Student: Which surface does this nanobody cover? Its target is an aconitase A/isopropylmalate dehydratase small subunit swivel domain-containing protein from Thermoplasmatales.

Target sequence: MNNINGRVWIFGDDINTDLMYPQICYTLPQEEKPYHAMEANRPGWAGMVRKGDIIIGGRNFGTGSSRPAADNLKNLGIVCVIAESINGLFLRNAVNSGLPALEIHGISGIAREGDTIVIDFVNSIIKNARTEEMINFKPLPAFLMEIIENGGIINILKNKGMLGKPL

Starting nanobody: QVQLVESGGGLVQPGGSLRLSCVASGFTISQNDMNWFRQAPGKEREFVAGVMGPDGIPYYADSVKGRFTVSRDDAKNTVYLQMNSLKPEDTGVYYCKRFDPVTGLRLWGQGTQVTVSS

Computed backbone of the complex, before any changes:
Amino acid sequence: MNNINGRVWIFGDDINTDLMYPQICYTLPQEEKPYHAMEANRPGWAGMVRKGDIIIGGRNFGTGSSRPAADNLKNLGIVCVIAESINGLFLRNAVNSGLPALEIHGISGIAREGDTIVIDFVNSIIKNARTEEMINFKPLPAFLMEIIENGGIINILKNKGMLGKPL
Amino acid sequence: QVQLVESGGGLVQPGGSLRLSCVASGFTISQNDMNWFRQAPGKEREFVAGVMGPDGIPYYADSVKGRFTVSRDDAKNTVYLQMNSLKPEDTGVYYCKRFDPVTGLRLWGQGTQVTVSS
Repeated sequence: MNNINGRVWIFGDDINTDLMYPQICYTLPQEEKPYHAMEANRPGWAGMVRKGDIIIGGRNFGTGSSRPAADNLKNLGIVCVIAESINGLFLRNAVNSGLPALEIHGISGIAREGDTIVIDFVNSIIKNARTEEMINFKPLPAFLMEIIENGGIINILKNKGMLGKPL
Repeated sequence: QVQLVESGGGLVQPGGSLRLSCVASGFTISQNDMNWFRQAPGKEREFVAGVMGPDGIPYYADSVKGRFTVSRDDAKNTVYLQMNSLKPEDTGVYYCKRFDPVTGLRLWGQGTQVTVSS
């Protein structure tokens, strides 16, 4: 997987799926849903996001209901979520949607909001382009990387001719 | 007690050399990211060089590449910073920092003063 290079948005602890996929999204056309992401936490944020932006969160990122939060962030243009800790269901849903999600203890000290970070998945290193500081993270397993590289689990199943088969 | 103790700073002329040491106690440096930072008066603390992960991969800020060498001696639980071709811009307090990728905890040493002037 190629490096991700992106502008950082800093969020705090307990960013849940209700924040990422607000209730109003259930009543909206698909193309409108992403522009409501995080409105209750940070009004107007979705309008400031550009394709290639990265979220850094705190502890307990992605808790709450099983809403399609990862898809909503990906459709807004977010290319990676990094957090101090990530709820397991959200992590799985993000990878299945083709959105990299990295749980990195101590990530909160690496960047200020608006900094550019470079994520090297081959060497499992994050670098802040401004400060030049690097930190190491636990490598993603190869099978998760394959899912992400293909844009999610559905694309993997299409490529293998497996759609519609029961598990 | 977990701590980092830097030494080896001093006064040196431009073009000179210094070798800094950072002795770690209470943890094993080979399982951590070990970094050197520096802080000049009135400026923010800035990254200088680091030794990353079990393989001991070195990396450097652009301002010191080719002049500084970071290394790690696992038997002595010590990180070194060899500083060659020193410039006045290298003046500052040099800090050793540990980053534990398992816990996310950071630990700083007390610092050692490096002064480069004629």

Tutor: Mainly the target's strand from Glu132 to Asn136, plus nearby Ile125, Gly106, Gly109 and Arg112. The nanobody's CDR2 lies over the strand's hydrophobic residues, CDR3 reaches the glycines, and the framework meets the glutamates and arginine. Numbering is sequential along each chain, not by an antibody scheme. All structures and changes in binding here are predictions rather than measurements. Each design is compared with the parent, the best so far.

Student: What happens with Met52Thr and Phe99Tyr together?

Tutor: In the parent, CDR2's Met52 rests against the target's Ile125, Met134, Ile135 and Asn136, and CDR3's Phe99 against its Gly106 and Ile135. The modelled interaction gets much weaker, with no reliable pose. Both edits add polarity at greasy contacts, but this pair cannot apportion blame.

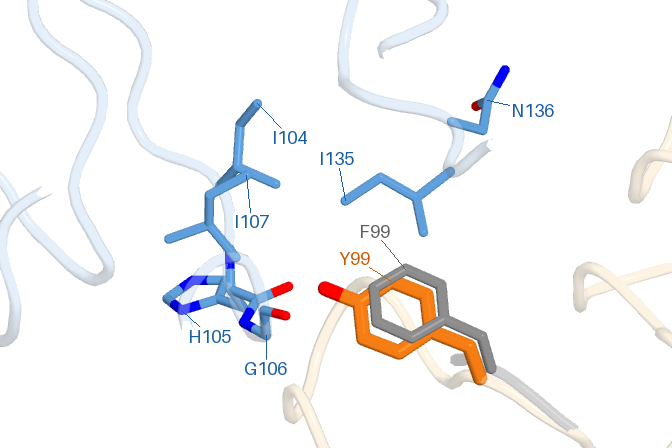
Phe99Tyr overlaid on the parent's pose near target Gly106 and Ile135, with the old side chain gray, the new one orange and target residues blue. Here and below, any dashes link polar atoms that lie close in one sampled model; some don't hold up in repeat predictions, and the text doesn't count them.

Student: And Gly104Asp with Arg106His, both in CDR3?

Tutor: The binder's Gly104 grazes the target's His105 and Gly106. Its Arg106 hydrogen-bonds to that target glycine's backbone and leans on target Gly109. The pair greatly weakens the modelled interaction, leaving the placement uncertain. Histidine may lack arginine's reach, or aspartate may crowd the loop.

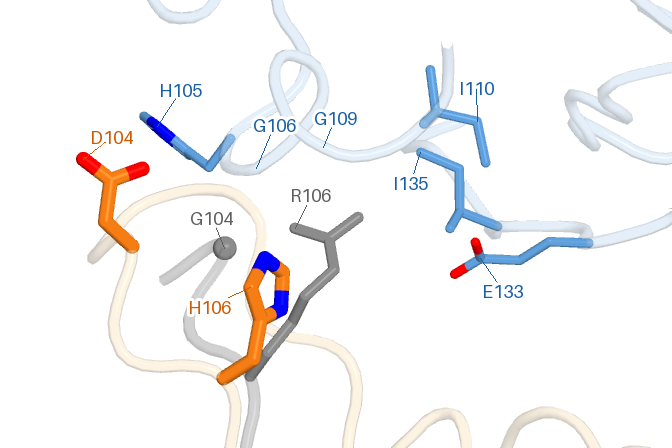
Gly104Asp and Arg106His overlaid on the parent's pose near target His105, Gly106 and Gly109.

Student: What about Gly104Pro and Arg106Lys?

Tutor: The same contacts, around the target's Gly106, are at stake. Again the modelled interaction is far weaker, and no dependable pose emerges. Lysine keeps the charge but lacks the flat guanidinium group, while proline restricts the backbone. Either could matter.

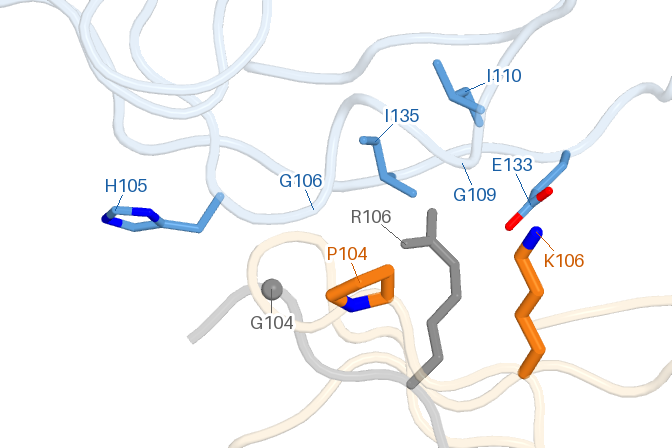
Gly104Pro and Arg106Lys overlaid on the parent's pose near target His105, Gly106 and Gly109.

Student: Suppose Met52Thr comes with Gly104Arg?

Tutor: Met52 covers the target's patch around Met134, and Gly104 skims its His105 and Gly106. The modelled interaction weakens sharply, without a credible pose. Threonine may leave the patch underfilled, and arginine adds bulk where the binder had no side chain.

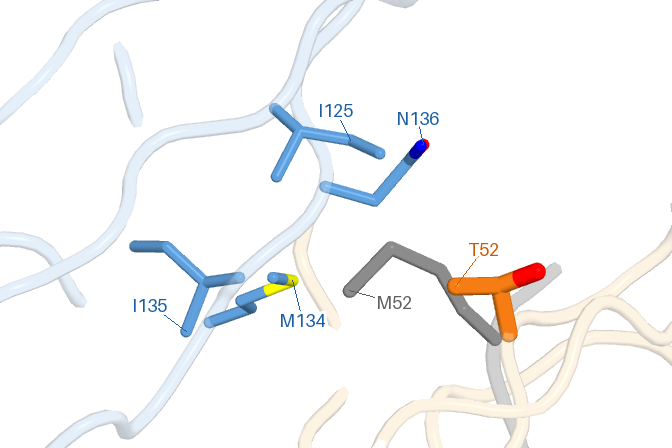
Met52Thr overlaid on the parent's pose near target Ile125, Met134, Ile135 and Asn136.

Student: And Met52Thr with Val102Asp?

Tutor: Besides Met52 on that patch, this changes CDR3's Val102, which only brushes the target's His105. The result is a much weaker modelled interaction and an unresolved pose. Thr52 is a recurring suspect, though it never appears alone.

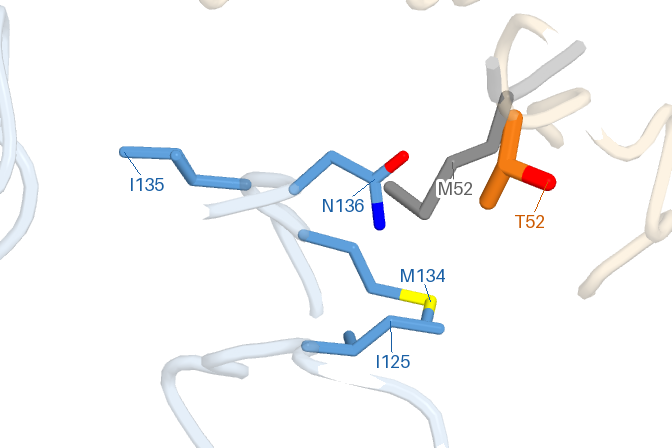
Met52Thr beside target Ile125, Met134, Ile135 and Asn136.

Student: How do Asp33Glu and Thr103Ile fare?

Tutor: CDR1's Asp33 hydrogen-bonds to the backbone of target Asn136, and CDR3's Thr103 lightly touches target His105. The modelled interaction becomes far weaker, with no trustworthy pose. Glutamate's extra carbon could misplace the carboxylate, but the isoleucine may contribute too.

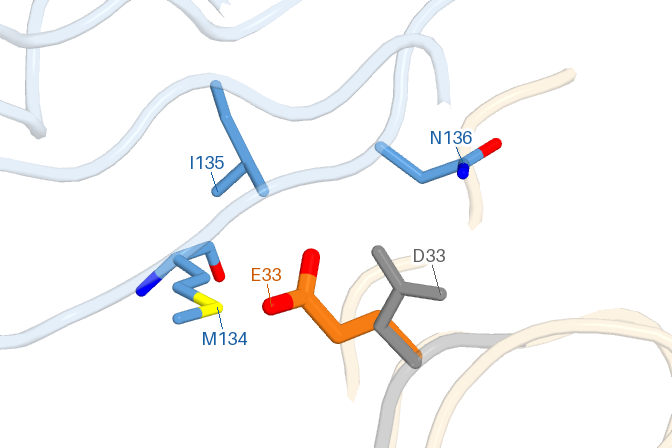
Asp33Glu overlaid on the parent's pose near target Met134, Ile135 and Asn136.

Student: What does Phe99Trp do alone?

Tutor: Phe99 sits against the target's Gly106 and Ile135. This single edit makes the modelled interaction much weaker and the pose unreliable. The larger ring system probably fits poorly in a space that accommodates phenylalanine.

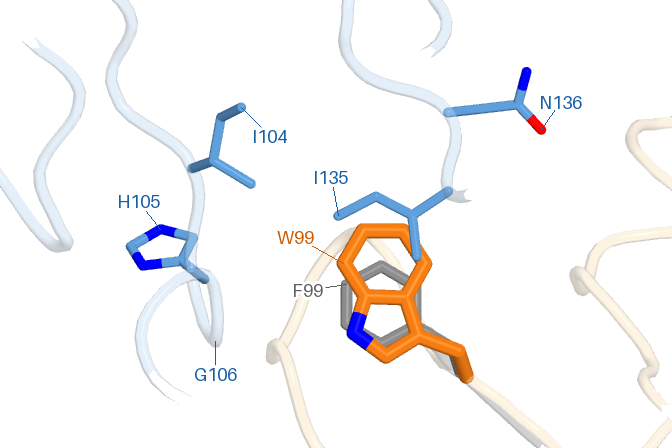
Phe99Trp beside target His105, Gly106 and Ile135.

Student: And Asp55Arg?

Tutor: Asp55, in CDR2, has no lasting contact with the target. The modelled interaction gets weaker, and the pose is uncertain. Contacts don't explain this, although reversing the charge might disturb the loop.

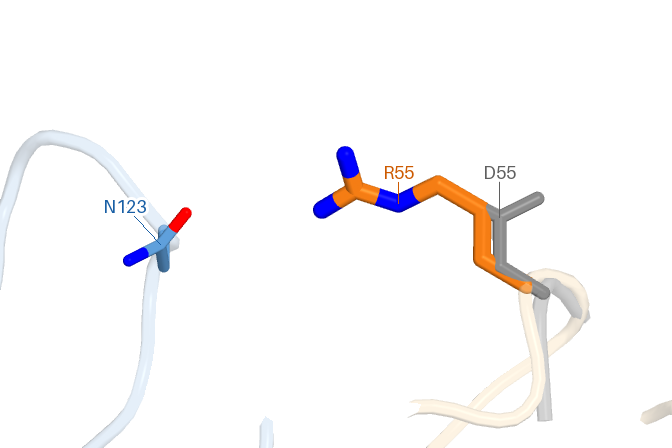
Asp55Arg near target Asn123.

Student: What about Phe99Tyr by itself?

Tutor: It adds a hydroxyl to the ring lying on the target's Gly106 and Ile135. The modelled interaction weakens. Tyr99 keeps the Ile135 contact and hydrogen-bonds to the backbone of target His105, but loses the packing on Gly106, apparently a poor trade. The loss is smaller than with Met52Thr alongside, suggesting that threonine does harm of its own.

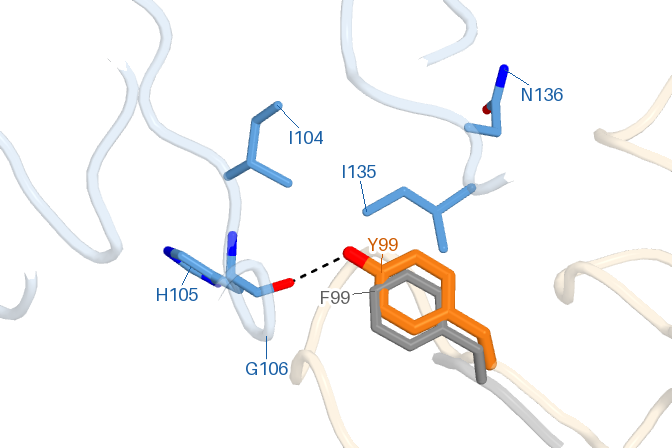
Phe99Tyr beside target His105, Gly106 and Ile135.

Student: What comes of Tyr59His?

Tutor: CDR2's Tyr59 lies against the target's Met134 and hydrogen-bonds to its backbone. The modelled interaction gets stronger, so this design becomes the parent. His59 still touches Met134, without that bond. Elsewhere, the binder's Pro101 gains contact with target Asn136, while Met52 loses target Ile125. Perhaps the smaller ring lets the binder settle differently.

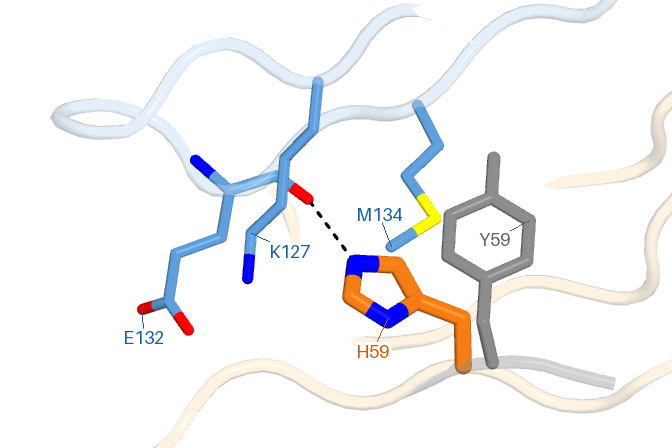
Tyr59His beside target Lys127, Glu132 and Met134.

Student: With His59 in place, what about Val102Ala and Gly104Ile?

Tutor: Both original residues graze the target's His105, and Gly104 also its Gly106. A far weaker modelled interaction follows, with no settled pose. Such light contacts hardly explain it. CDR3's shape may depend on glycine, though Gly104 is never changed alone.

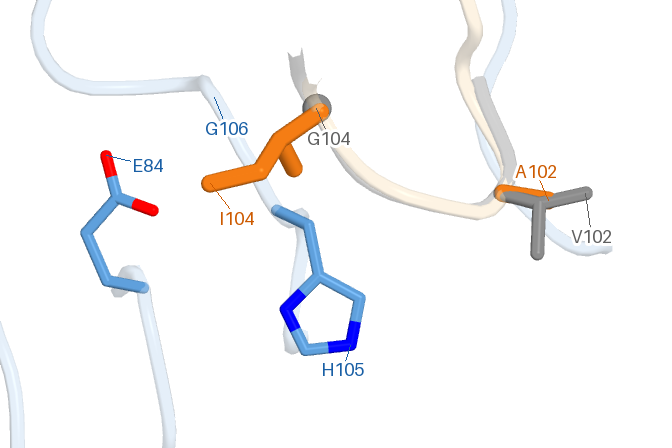
Val102Ala and Gly104Ile overlaid on the parent's pose near target His105 and Gly106.

Student: And Pro54Lys with Pro58Leu?

Tutor: Neither CDR2 proline touches the target consistently. The pair strengthens the modelled interaction, and both edits are carried forward. Lys54 skims the target's Ser124, Asn136 and Pro139, Leu58 makes no steady contact, and the binder's Asp33 loses its hydrogen bond to Asn136. Removing prolines may let the loop relax, but neither edit can be credited separately.

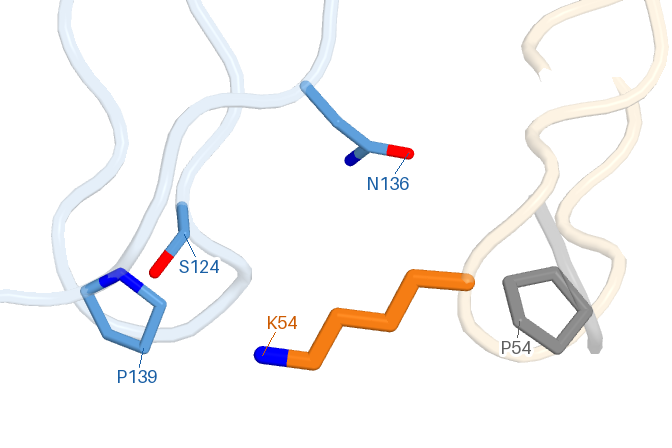
Pro54Lys near target Ser124, Asn136 and Pro139.

Student: How does Met52Leu fare on this parent?

Tutor: Here Met52 touches the target's Ile125 again, along with Met134, Ile135 and Asn136. The modelled interaction is weaker. Leu52 retains only Ile125 and Met134, although the binder's Ile57 now also rests on Ile125. The shorter, branched side chain seems unable to reach as far along the strand.

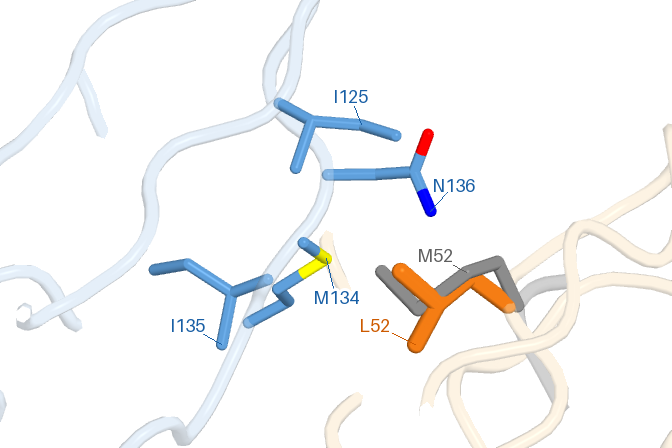
Met52Leu beside target Ile125, Met134, Ile135 and Asn136.

Student: What if Met52Leu comes with Gly53Val?

Tutor: Met52 has those same contacts, and neighbouring Gly53 just brushes the target's Asn136. Together, the edits make the modelled interaction stronger, giving a new parent. Leu52 again covers Ile125 and Met134, but Val53 hydrogen-bonds through its backbone to Asn136, and Lys54 settles against target Asn123. Since leucine alone loses ground, valine makes the difference in this setting, perhaps by steadying the loop and restoring a hold on Asn136.

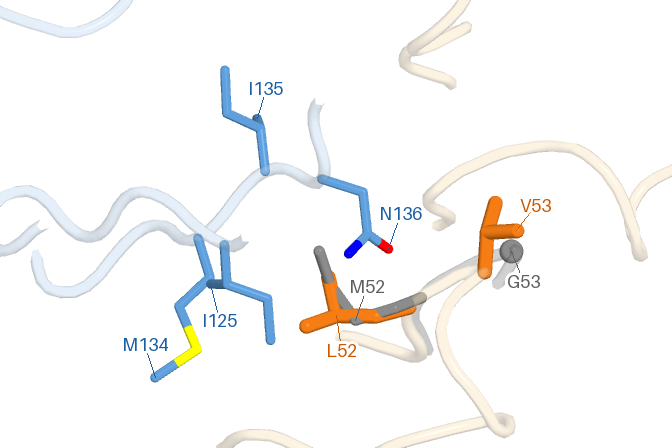
Met52Leu and Gly53Val beside target Ile125, Met134, Ile135 and Asn136.

Student: What about Phe99Thr and Gly104Ile?

Tutor: Phe99 lies on the target's Gly106 and Ile135, with Gly104 lightly touching its His105 and Gly106. The modelled interaction gets far weaker, and no convincing pose remains. Threonine probably cannot fill the ring's place, though isoleucine could also distort CDR3.

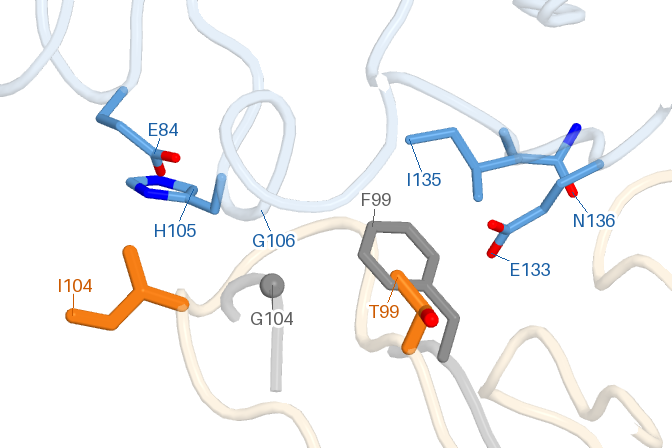
Phe99Thr and Gly104Ile near target His105, Gly106 and Ile135.

Student: And Leu52Thr with Ile57Val?

Tutor: Leu52 covers the target's Ile125 and Met134, while Ile57 grazes its Asn123 and Ile125. The modelled interaction weakens greatly, leaving the pose in doubt. Both edits shorten side chains near Ile125, plausibly leaving too little hydrophobic cover.

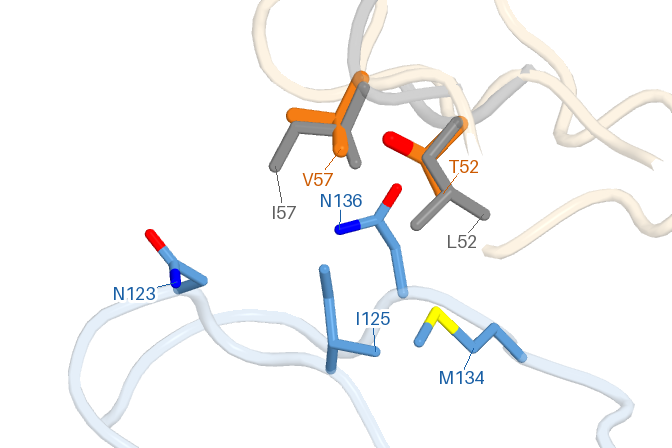
Leu52Thr and Ile57Val near target Asn123, Ile125 and Met134.

Student: What happens with His59Tyr?

Tutor: His59 rests on the target's Met134, and the edit restores the starting residue. The modelled interaction is much weaker. Tyr59 still touches Met134, but its original backbone hydrogen bond is absent. The contacts don't account for so large a loss, though the preference for histidine agrees with the earlier edit.

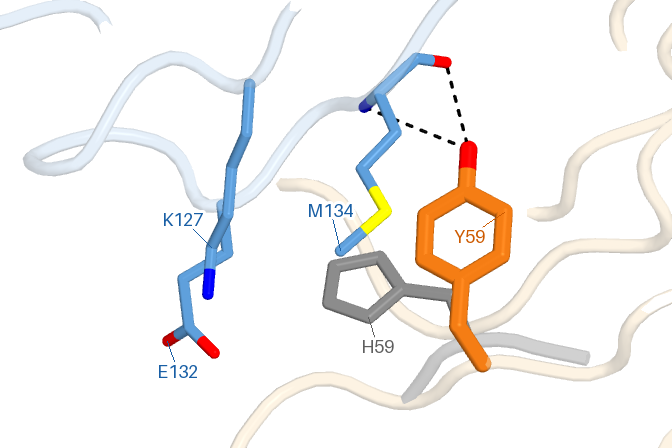
His59Tyr beside target Lys127, Glu132 and Met134.

Student: And Leu52Met with Lys97Asn?

Tutor: Leu52 sits on the target's Ile125 and Met134, and CDR3's Lys97 forms a salt bridge with its Glu133. The modelled interaction gets much weaker, with no reliable pose. Losing the charge pair is the likelier cause, as methionine serves in earlier parents, but Met52 beside Val53 is not examined separately.

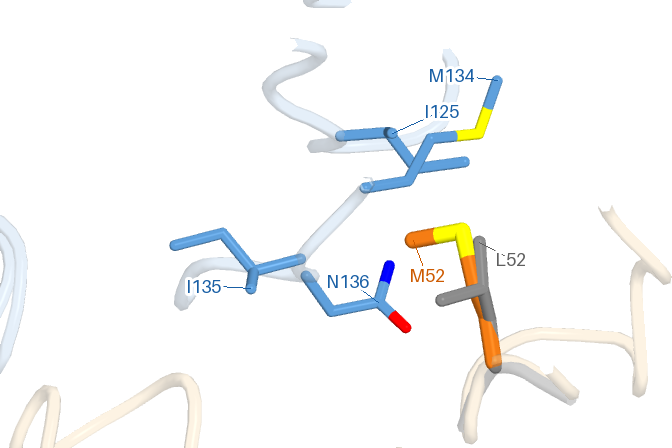
Leu52Met overlaid on the parent's pose near target Ile125, Met134, Ile135 and Asn136.

Student: Which design comes out best overall?

Tutor: The one carrying Met52Leu, Gly53Val, Pro54Lys, Pro58Leu and Tyr59His, all in CDR2. Its modelled interaction is much stronger than the starting design's, and its interface is confidently predicted.

Final sequence: QVQLVESGGGLVQPGGSLRLSCVASGFTISQNDMNWFRQAPGKEREFVAGVLVKDGILHYADSVKGRFTVSRDDAKNTVYLQMNSLKPEDTGVYYCKRFDPVTGLRLWGQGTQVTVSS

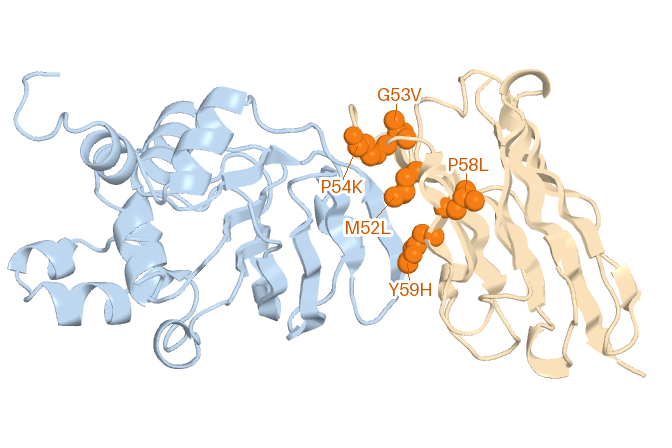
The whole final complex, with the target pale blue, the binder pale orange and side chains that differ from the start as orange spheres.

Student: So what does this target want from a binder?

Tutor: The predictions favor hydrophobic cover over the target's Ile125 and Met134, from Leu52 paired with Val53, and histidine rather than tyrosine at binder position 59. In the best design, the backbones of Val53 and Lys54 hydrogen-bond to target Asn136. Asp33 again bonds to that residue's backbone, and Pro101 rests against it. Over the target's Gly106 and Ile135, phenylalanine at binder position 99 is preferred to tyrosine or tryptophan.

They also favor keeping Lys97 opposite target Glu133, and the binder's long Arg106 against target Gly106 and Gly109, though that evidence comes from paired edits. The framework contacts persist but are never varied: Phe37 and Phe47 on target Glu133, Phe47 and Asp62 on target Glu132, where Asp62 faces a like charge, and Glu44 in a salt bridge with target Arg112.

On the binder, the predictions argue against threonine at 52, leucine there without Val53, and arginine at 55. Be wary also of changing CDR3 positions 102 to 104: they touch the target only lightly, yet every pair of edits involving them greatly weakens the modelled interaction.